The target was a barstar (barnase inhibitor) domain-containing protein from Intrasporangiaceae.

Target sequence, possibly a single domain: MIRTIGPKVDLAGLIADAIEEGREVHVVEATETKQGTLEAFAEALDFPGWFGHNLDALADCLDHLAEHATQPWELIVDHVAALRAADDPAYTGLHLVLADLTLRHPSIHVTLLAR

Starting minibinder: GSAFLSREELEEEAVELIRFLNLSRRRARRFSKDPEYRRKVRQEVNEALREFARLYREFRRED

Backbone model:
């Protein structure tokens, strides 16, 4: 499942809800650039050293982590509106990668915060 | 509300807590071969997360 919420957001509430559902919570803060956003994913999810810093590599790294996950996830990506405004193609590509992830791994929920 | 934290400050605290606890869990998995220690860390992380959720719910109800 992938959903978009905003611009009014209660992030602490979303985190608390996910915890109560037994989900491992990850928060990624998108930036106004594709590379900055990819770096935010790598940092928040502790990507392996072979991460190539592109959308195909992001898809591969997320898929790898999802295959080894021990509980369902809530993956929250904040500030996607800022990325979309500054680099719409990067936003569109990111959205497709994340939507595809949730189809392949139904235990992973993605929440995009449109702020 | 009666809380001393703004909503934004509460968000920052929540994100920092999540990142710290996720890191602690990963370290135990990567650097300990003792299954009892790894289980204990996992239990402590889960307890801390549930306590955060409980306190947040109480905070919202008081507002």
């Amino acid at each position: 499942m992938i959903r978009t919420i905003g611009p009014k957001v209660d992030l602490a509430g979303l985190i608390a809800d996910a915890i109560e559902e037994g989900r491992e919570v990850h928060v990624v803060e998108a930036t106004e650039t594709k590379q900055g956003t990819l770096e935010a994913f790598a940092e928040a999810l502790d990507f392996p050293g072979w991460f190539g810093h592109n959308l195909d590599a992001l898809a591969d790294c997320l898929d790898h982590l999802a295959e080894h996950a021990t509980q369902p996830w809530e993956l929250i990506v904040d500030h996607v509106a800022a990325l979309r405004a500054a680099d719409d193609p990067a936003y569109t590509g990111l959205h497709l990668v994340l939507a595809d992830l949730t189809l392949r791994h139904p235990s992973i929920h993605v929440t995009l915060l449109a702020r | 509300g009666s809380a001393f934290l703004s909503r934004e400050e509460l968000e920052e605290e929540a994100v920092e807590l999540i990142r710290f606890l996720n890191l602690s869990r990963r370290r135990a998995r990567r650097f300990s071969k003792d299954p009892e220690y790894r289980r204990k860390v996992r239990q402590e992380v889960n307890e801390a997360l549930r306590e955060f959720a409980r306190l947040y719910r109480e905070f919202r109800r008081e507002d």

Every structure and binding verdict here came from computation, not experiment.

The first variant changed binder arginine 26 to glutamine and tyrosine 56 to tryptophan, and the model expected binding to fall. Arg26, on helix 1, had formed a salt bridge with target Asp46. Tyr56, on helix 2, had lain against target Ala12, Gly13 and Ala16, hydrogen-bonding to Asp10 and the Gly13 backbone. The variant could not be placed reliably. An indole may have been too bulky there, but neither change was tested alone. The starting design remained the incumbent.

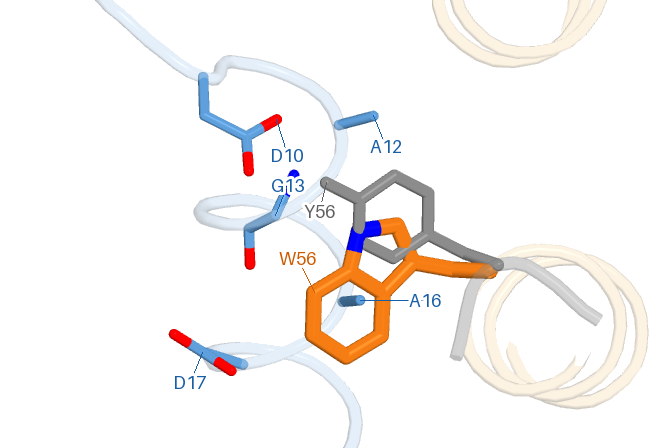
Binder tyrosine 56 to tryptophan, with the old side chain gray, the new one orange, and target Asp10, Ala12, Gly13, Ala16 and Asp17 blue. Here and below, any dashes link polar atoms that lie close in one sampled model; only those that persist from model to model count as bonds in the text.

Swapping binder alanine 14 to leucine and tyrosine 56 to histidine left a binder predicted to be about equally good, and neither change was kept. Leu14, on helix 1, reached target Ile15 as well as Ala12. His56 stayed against target Ala12 and Ala16 but lost the tyrosine's hydrogen bonds. Either those bonds mattered little or the added packing offset them.

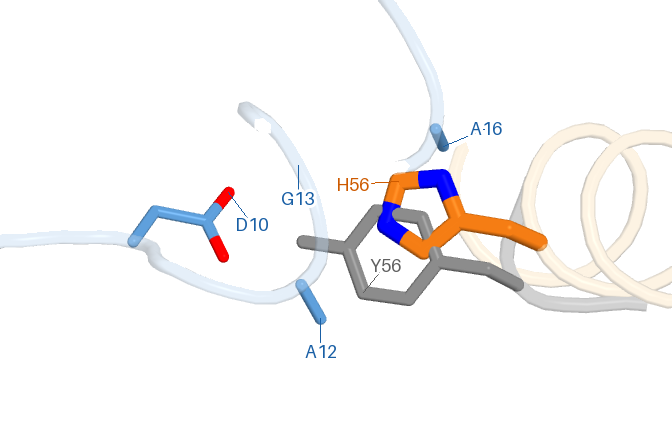
Binder tyrosine 56 to histidine, beside target Asp10, Ala12, Gly13 and Ala16.

With arginine 25 to leucine and alanine 28 to leucine, both on binder helix 1, predicted affinity was compromised. Arg25 had rested against target Glu24 and paired with its charge, while Ala28 had no lasting contact. No dependable complex emerged, plausibly because leucine offered that carboxylate no partner.

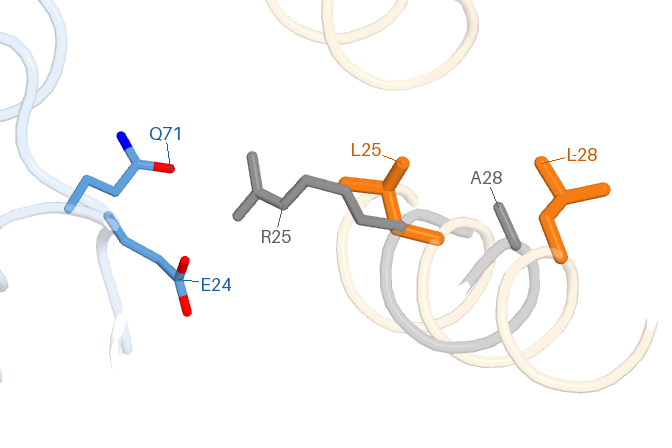
Binder arginine 25 to leucine and alanine 28 to leucine, laid onto the earlier pose near target Glu24 and Gln71.

Relative to the incumbent, changing binder isoleucine 18 to leucine and arginine 25 to lysine scarcely altered the predicted association. Leu18 kept the hydrophobic contacts from helix 1 to target Ile15 and Val25, and Lys25 kept the salt bridge to target Glu24. Binder Arg26 lost its bridge to target Asp46 without evident cost. The incumbent stayed.

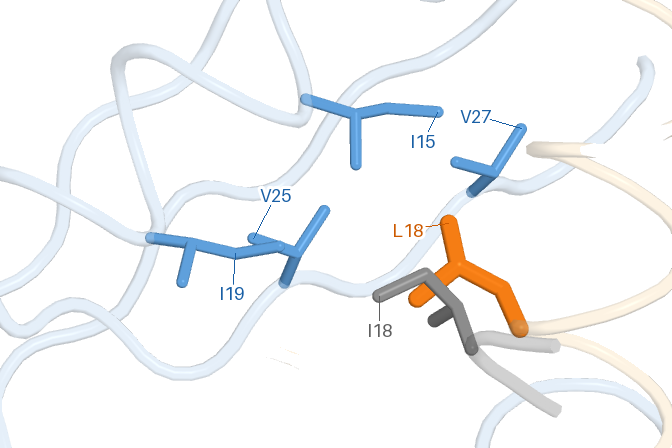
Binder isoleucine 18 to leucine, among target Ile15, Ile19, Val25 and Val27.

Once arginine 19 to lysine and arginine 30 to glutamate were introduced on binder helix 1, the modelled interaction strengthened. Arg19 had only grazed target Val27 and Glu29, and Arg30 had formed a salt bridge with target Asp46. Neither replacement made a lasting contact, so the contacts did not explain the gain. Both changes were carried forward.

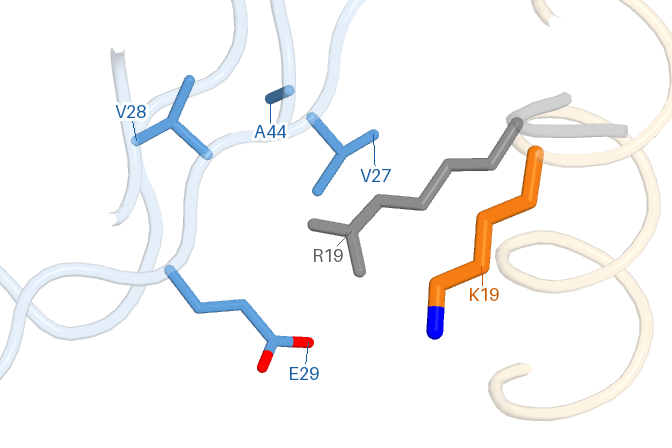
Binder arginine 19 to lysine, near target Val27, Val28, Glu29 and Ala44.

For binder arginine 25 to methionine with phenylalanine 52 to leucine, the model expected binding to fall sharply. Arg25 had leaned on target Glu24, and Phe52, on helix 2, had covered target Ala16. The variant found no trustworthy placement. Losing the positive charge, the broad aromatic face or both could have been responsible.

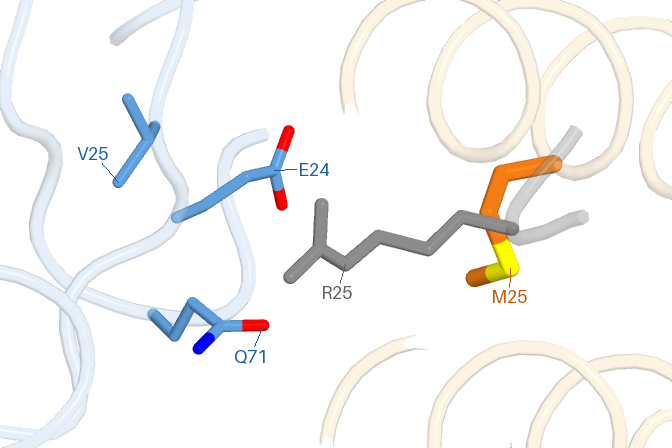
Binder arginine 25 to methionine, beside target Glu24, Val25 and Gln71.

Swapping binder leucine 17 to isoleucine and leucine 49 to glutamate left predicted binding about the same, and the incumbent stood. On helix 1, Ile17 gave up a glancing contact with target Ile19. On helix 2, Glu49 settled against that same residue, which Leu49 had only brushed in the incumbent. Its methylenes presumably supplied enough nonpolar surface despite the charged tip.

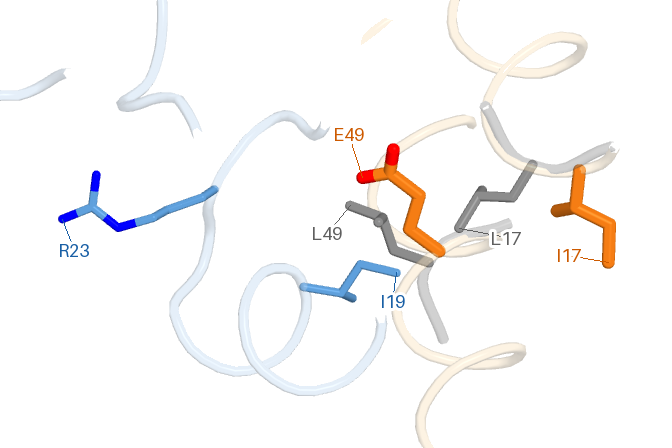
Binder leucine 49 to glutamate and leucine 17 to isoleucine near target Ile19 and Arg23, with the old binder laid onto the new pose.

With binder arginine 25 to asparagine and arginine 29 to histidine, computed affinity declined. Arg29, on helix 1, had made no persistent contact, whereas Arg25 had lain along target Glu24. The new complex was too uncertain to interpret. Every neutral replacement at 25 had now accompanied a loss, suggesting a need for a long cationic side chain, though each came with a second change.

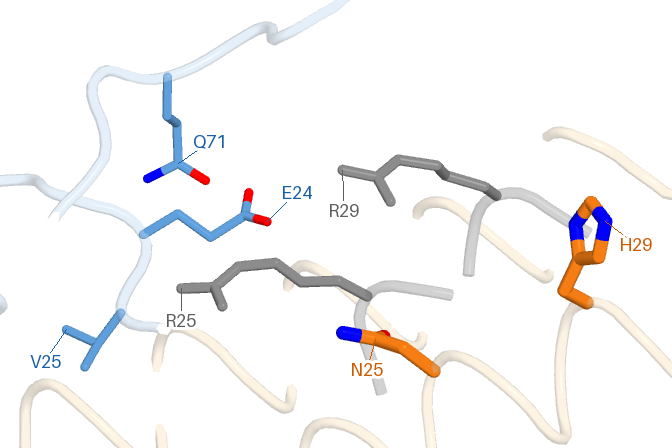
Binder arginine 25 to asparagine and arginine 29 to histidine, near target Glu24, Val25 and Gln71.

Compared with the incumbent, binder alanine 14 to leucine plus phenylalanine 52 to leucine greatly weakened the predicted association. The original residues had sat against target Ala12 and Ala16, respectively, and their replacements could not be located with confidence. Since Leu14 had been tolerated earlier and Leu52 had now featured in two large losses, the missing ring was the likelier cause.

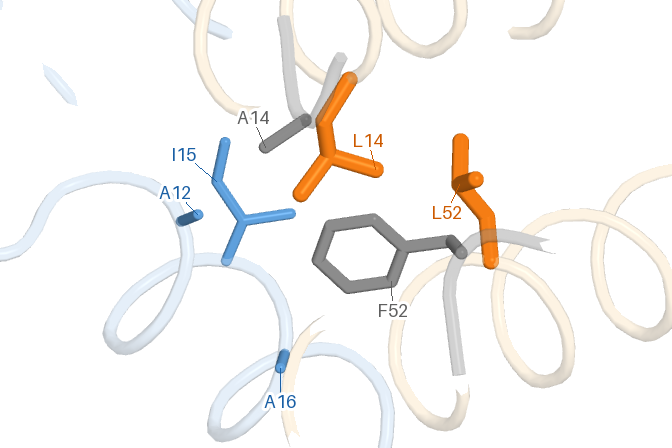
Binder alanine 14 to leucine and phenylalanine 52 to leucine, beside target Ala12, Ile15 and Ala16.

Once binder isoleucine 18 to valine and valine 41 to isoleucine were introduced, the modelled interaction strengthened greatly. Val18 retained the contacts with target Ile15, Val25 and Val27, while position 41, on helix 2, had no stable contact before or after. Binder Ala14 now also reached target Ile15, and binder Leu21 met target Ile19. The smaller valine may have let helix 1 seat more closely, although Ile41 could have contributed indirectly. This variant became the incumbent.

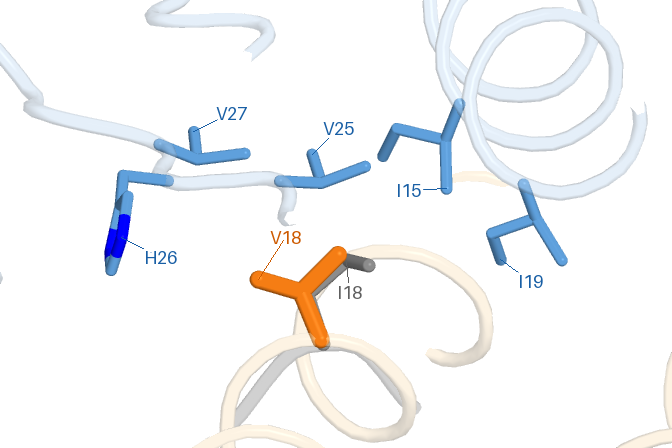
Binder isoleucine 18 to valine, among target Ile15, Ile19, Val25, His26 and Val27.

For binder glutamate 11 to leucine and valine 18 to threonine, the model expected a steep drop in binding. Glu11, on helix 1, had touched target Leu11 and formed a salt bridge with target Arg115. No reliable arrangement was found. Leucine could not keep that bridge, and threonine, though shaped like valine, would have brought a hydroxyl into a hydrophobic patch. Either might have been costly.

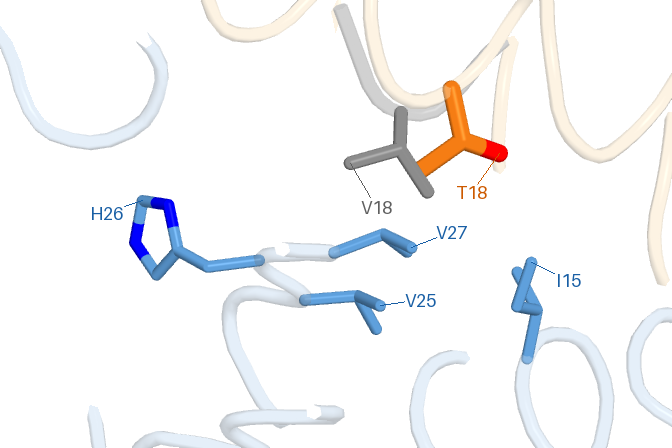
Binder valine 18 to threonine, among target Ile15, Val25, His26 and Val27.

Swapping binder glutamate 11 to tyrosine and phenylalanine 52 to isoleucine left a binder predicted to be much weaker. Its position on the target was unresolved. The changes removed both the charge that had paired with target Arg115 and the ring over target Ala16, echoing earlier losses without separating the two effects.

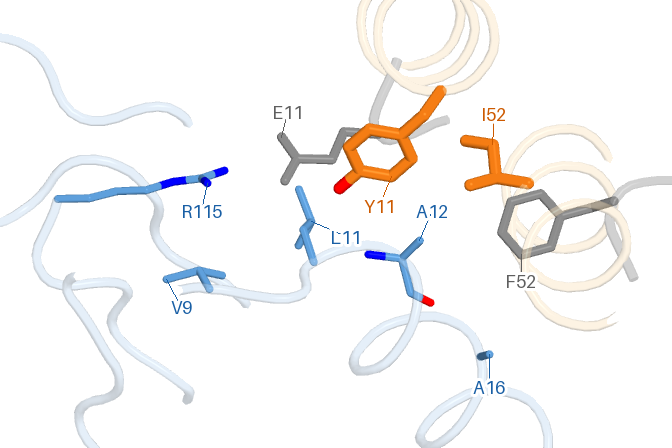
Binder glutamate 11 to tyrosine and phenylalanine 52 to isoleucine, near target Val9, Leu11, Ala12, Ala16 and Arg115.

With leucine 10 to glutamine and asparagine 22 to histidine on binder helix 1, predicted affinity was severely compromised. Leu10 had covered target Ala12, and Asn22 had hydrogen-bonded to His26 and the Val25 backbone on a target strand. The model gave no convincing complex. Glutamine was perhaps too polar for the first site, or histidine poorly shaped for the second.

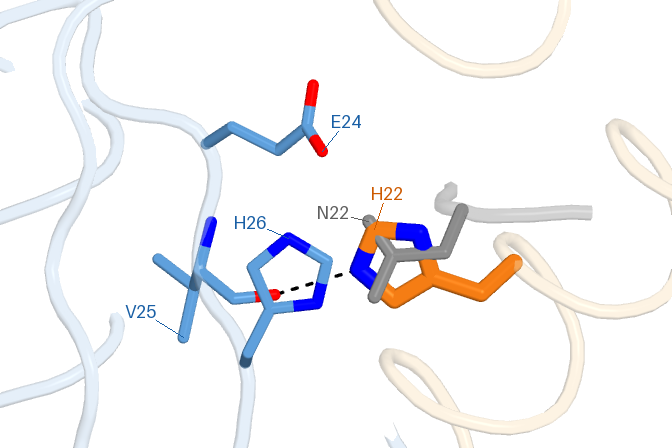
Binder asparagine 22 to histidine, beside target Glu24, Val25 and His26.

Against the incumbent, binder arginine 7 to isoleucine and asparagine 22 to isoleucine weakened the computed association by a wide margin. Position 7, on helix 1, lost its salt bridge to target Asp10. Ile22, whose side chain cannot hydrogen-bond, lost the links to the strand and merely skimmed target Ala44. Binder Leu21 also left target Ile19, suggesting that the helix had shifted.

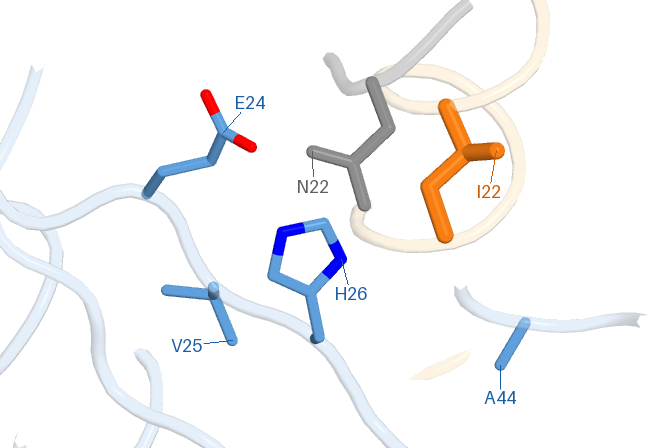
Binder asparagine 22 to isoleucine, near target Glu24, Val25, His26 and Ala44.

Once binder asparagine 22 to tyrosine and arginine 26 to histidine were introduced, the predicted interaction weakened greatly. Tyr22 traded the strand hydrogen bonds for a faint contact with target Glu43. Binder His26 lost the arginine's bridge to target Asp46, and binder Leu21 again parted from target Ile19. The common thread among the position 22 variants appeared to be loss of a compact amide suited to the target backbone.

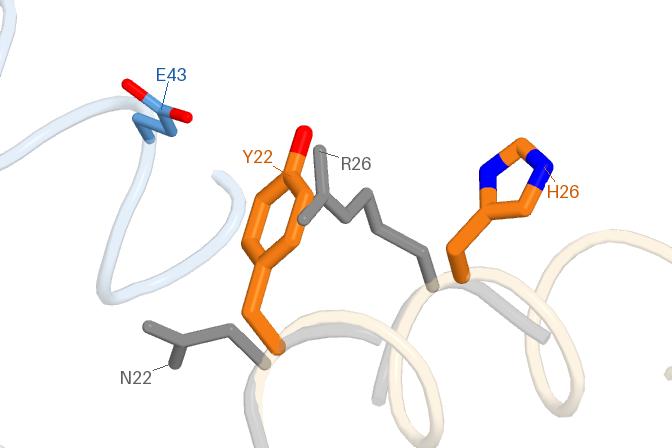
Binder asparagine 22 to tyrosine and arginine 26 to histidine near target Glu43, with the old binder laid onto the new pose.

For binder leucine 49 to arginine and tyrosine 56 to glutamate, the model expected binding to rise. Arg49 lay against target Ile19 as leucine had, probably through its aliphatic stem. Glu56 only brushed target Ala12, Gly13 and Ala16, and lost the hydrogen bond to Asp10. Binder Leu17 gained contact with target Ile19, while binder Asn22 lost its bond to target His26 but kept the one to Val25. This mixed exchange did not clearly explain the gain. Both changes were kept.

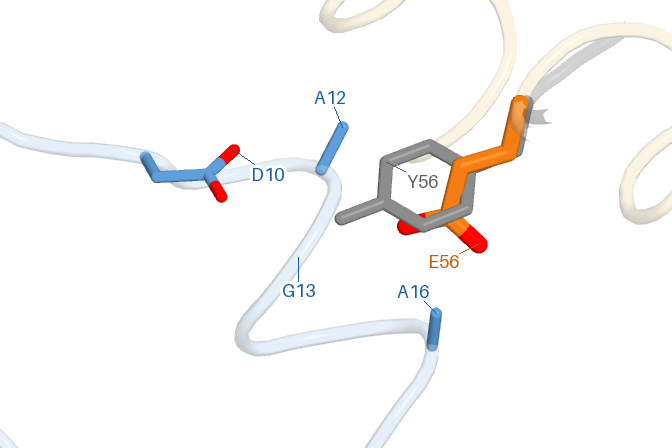
Binder tyrosine 56 to glutamate, beside target Asp10, Ala12, Gly13 and Ala16.

That variant was the best overall, carrying Val18, Lys19, Glu30, Ile41, Arg49 and Glu56. It was predicted to bind far better than the starting design, with a confidently modelled interface.

Final minibinder: GSAFLSREELEEEAVELVKFLNLSRRRAREFSKDPEYRRKIRQEVNEARREFARLEREFRRED

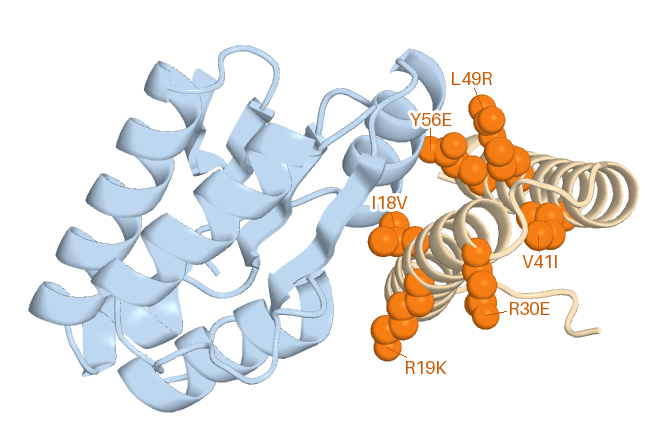
The final complex, with the target pale blue, the binder pale orange, and side chains that differ from the start as orange spheres.

The predictions favored a binder whose helix 1 laid a hydrophobic stripe, made of Leu10, Ala14, Leu17, Val18 and Leu21, across target Ala12, Ile15, Ile19, Val25 and Val27, with a small nonpolar residue at 18. Polar anchors flanked it: an acid at 11 for target Arg115, asparagine at 22 for the target Val25 backbone, arginine or lysine at 25 for target Glu24, and arginines at 7 and 60 for target Asp10. On helix 2, they favored phenylalanine at 52 over target Ala16, while 49 accepted leucine or a long side chain of either charge, and 56 did not need a ring.

Because changes came in pairs, the cautions remained inferences. The predictions argued against neutralizing binder positions 11 or 25, replacing Asn22, or making 52 aliphatic, and more tentatively against polar residues at 10 or 18 and tryptophan at 56.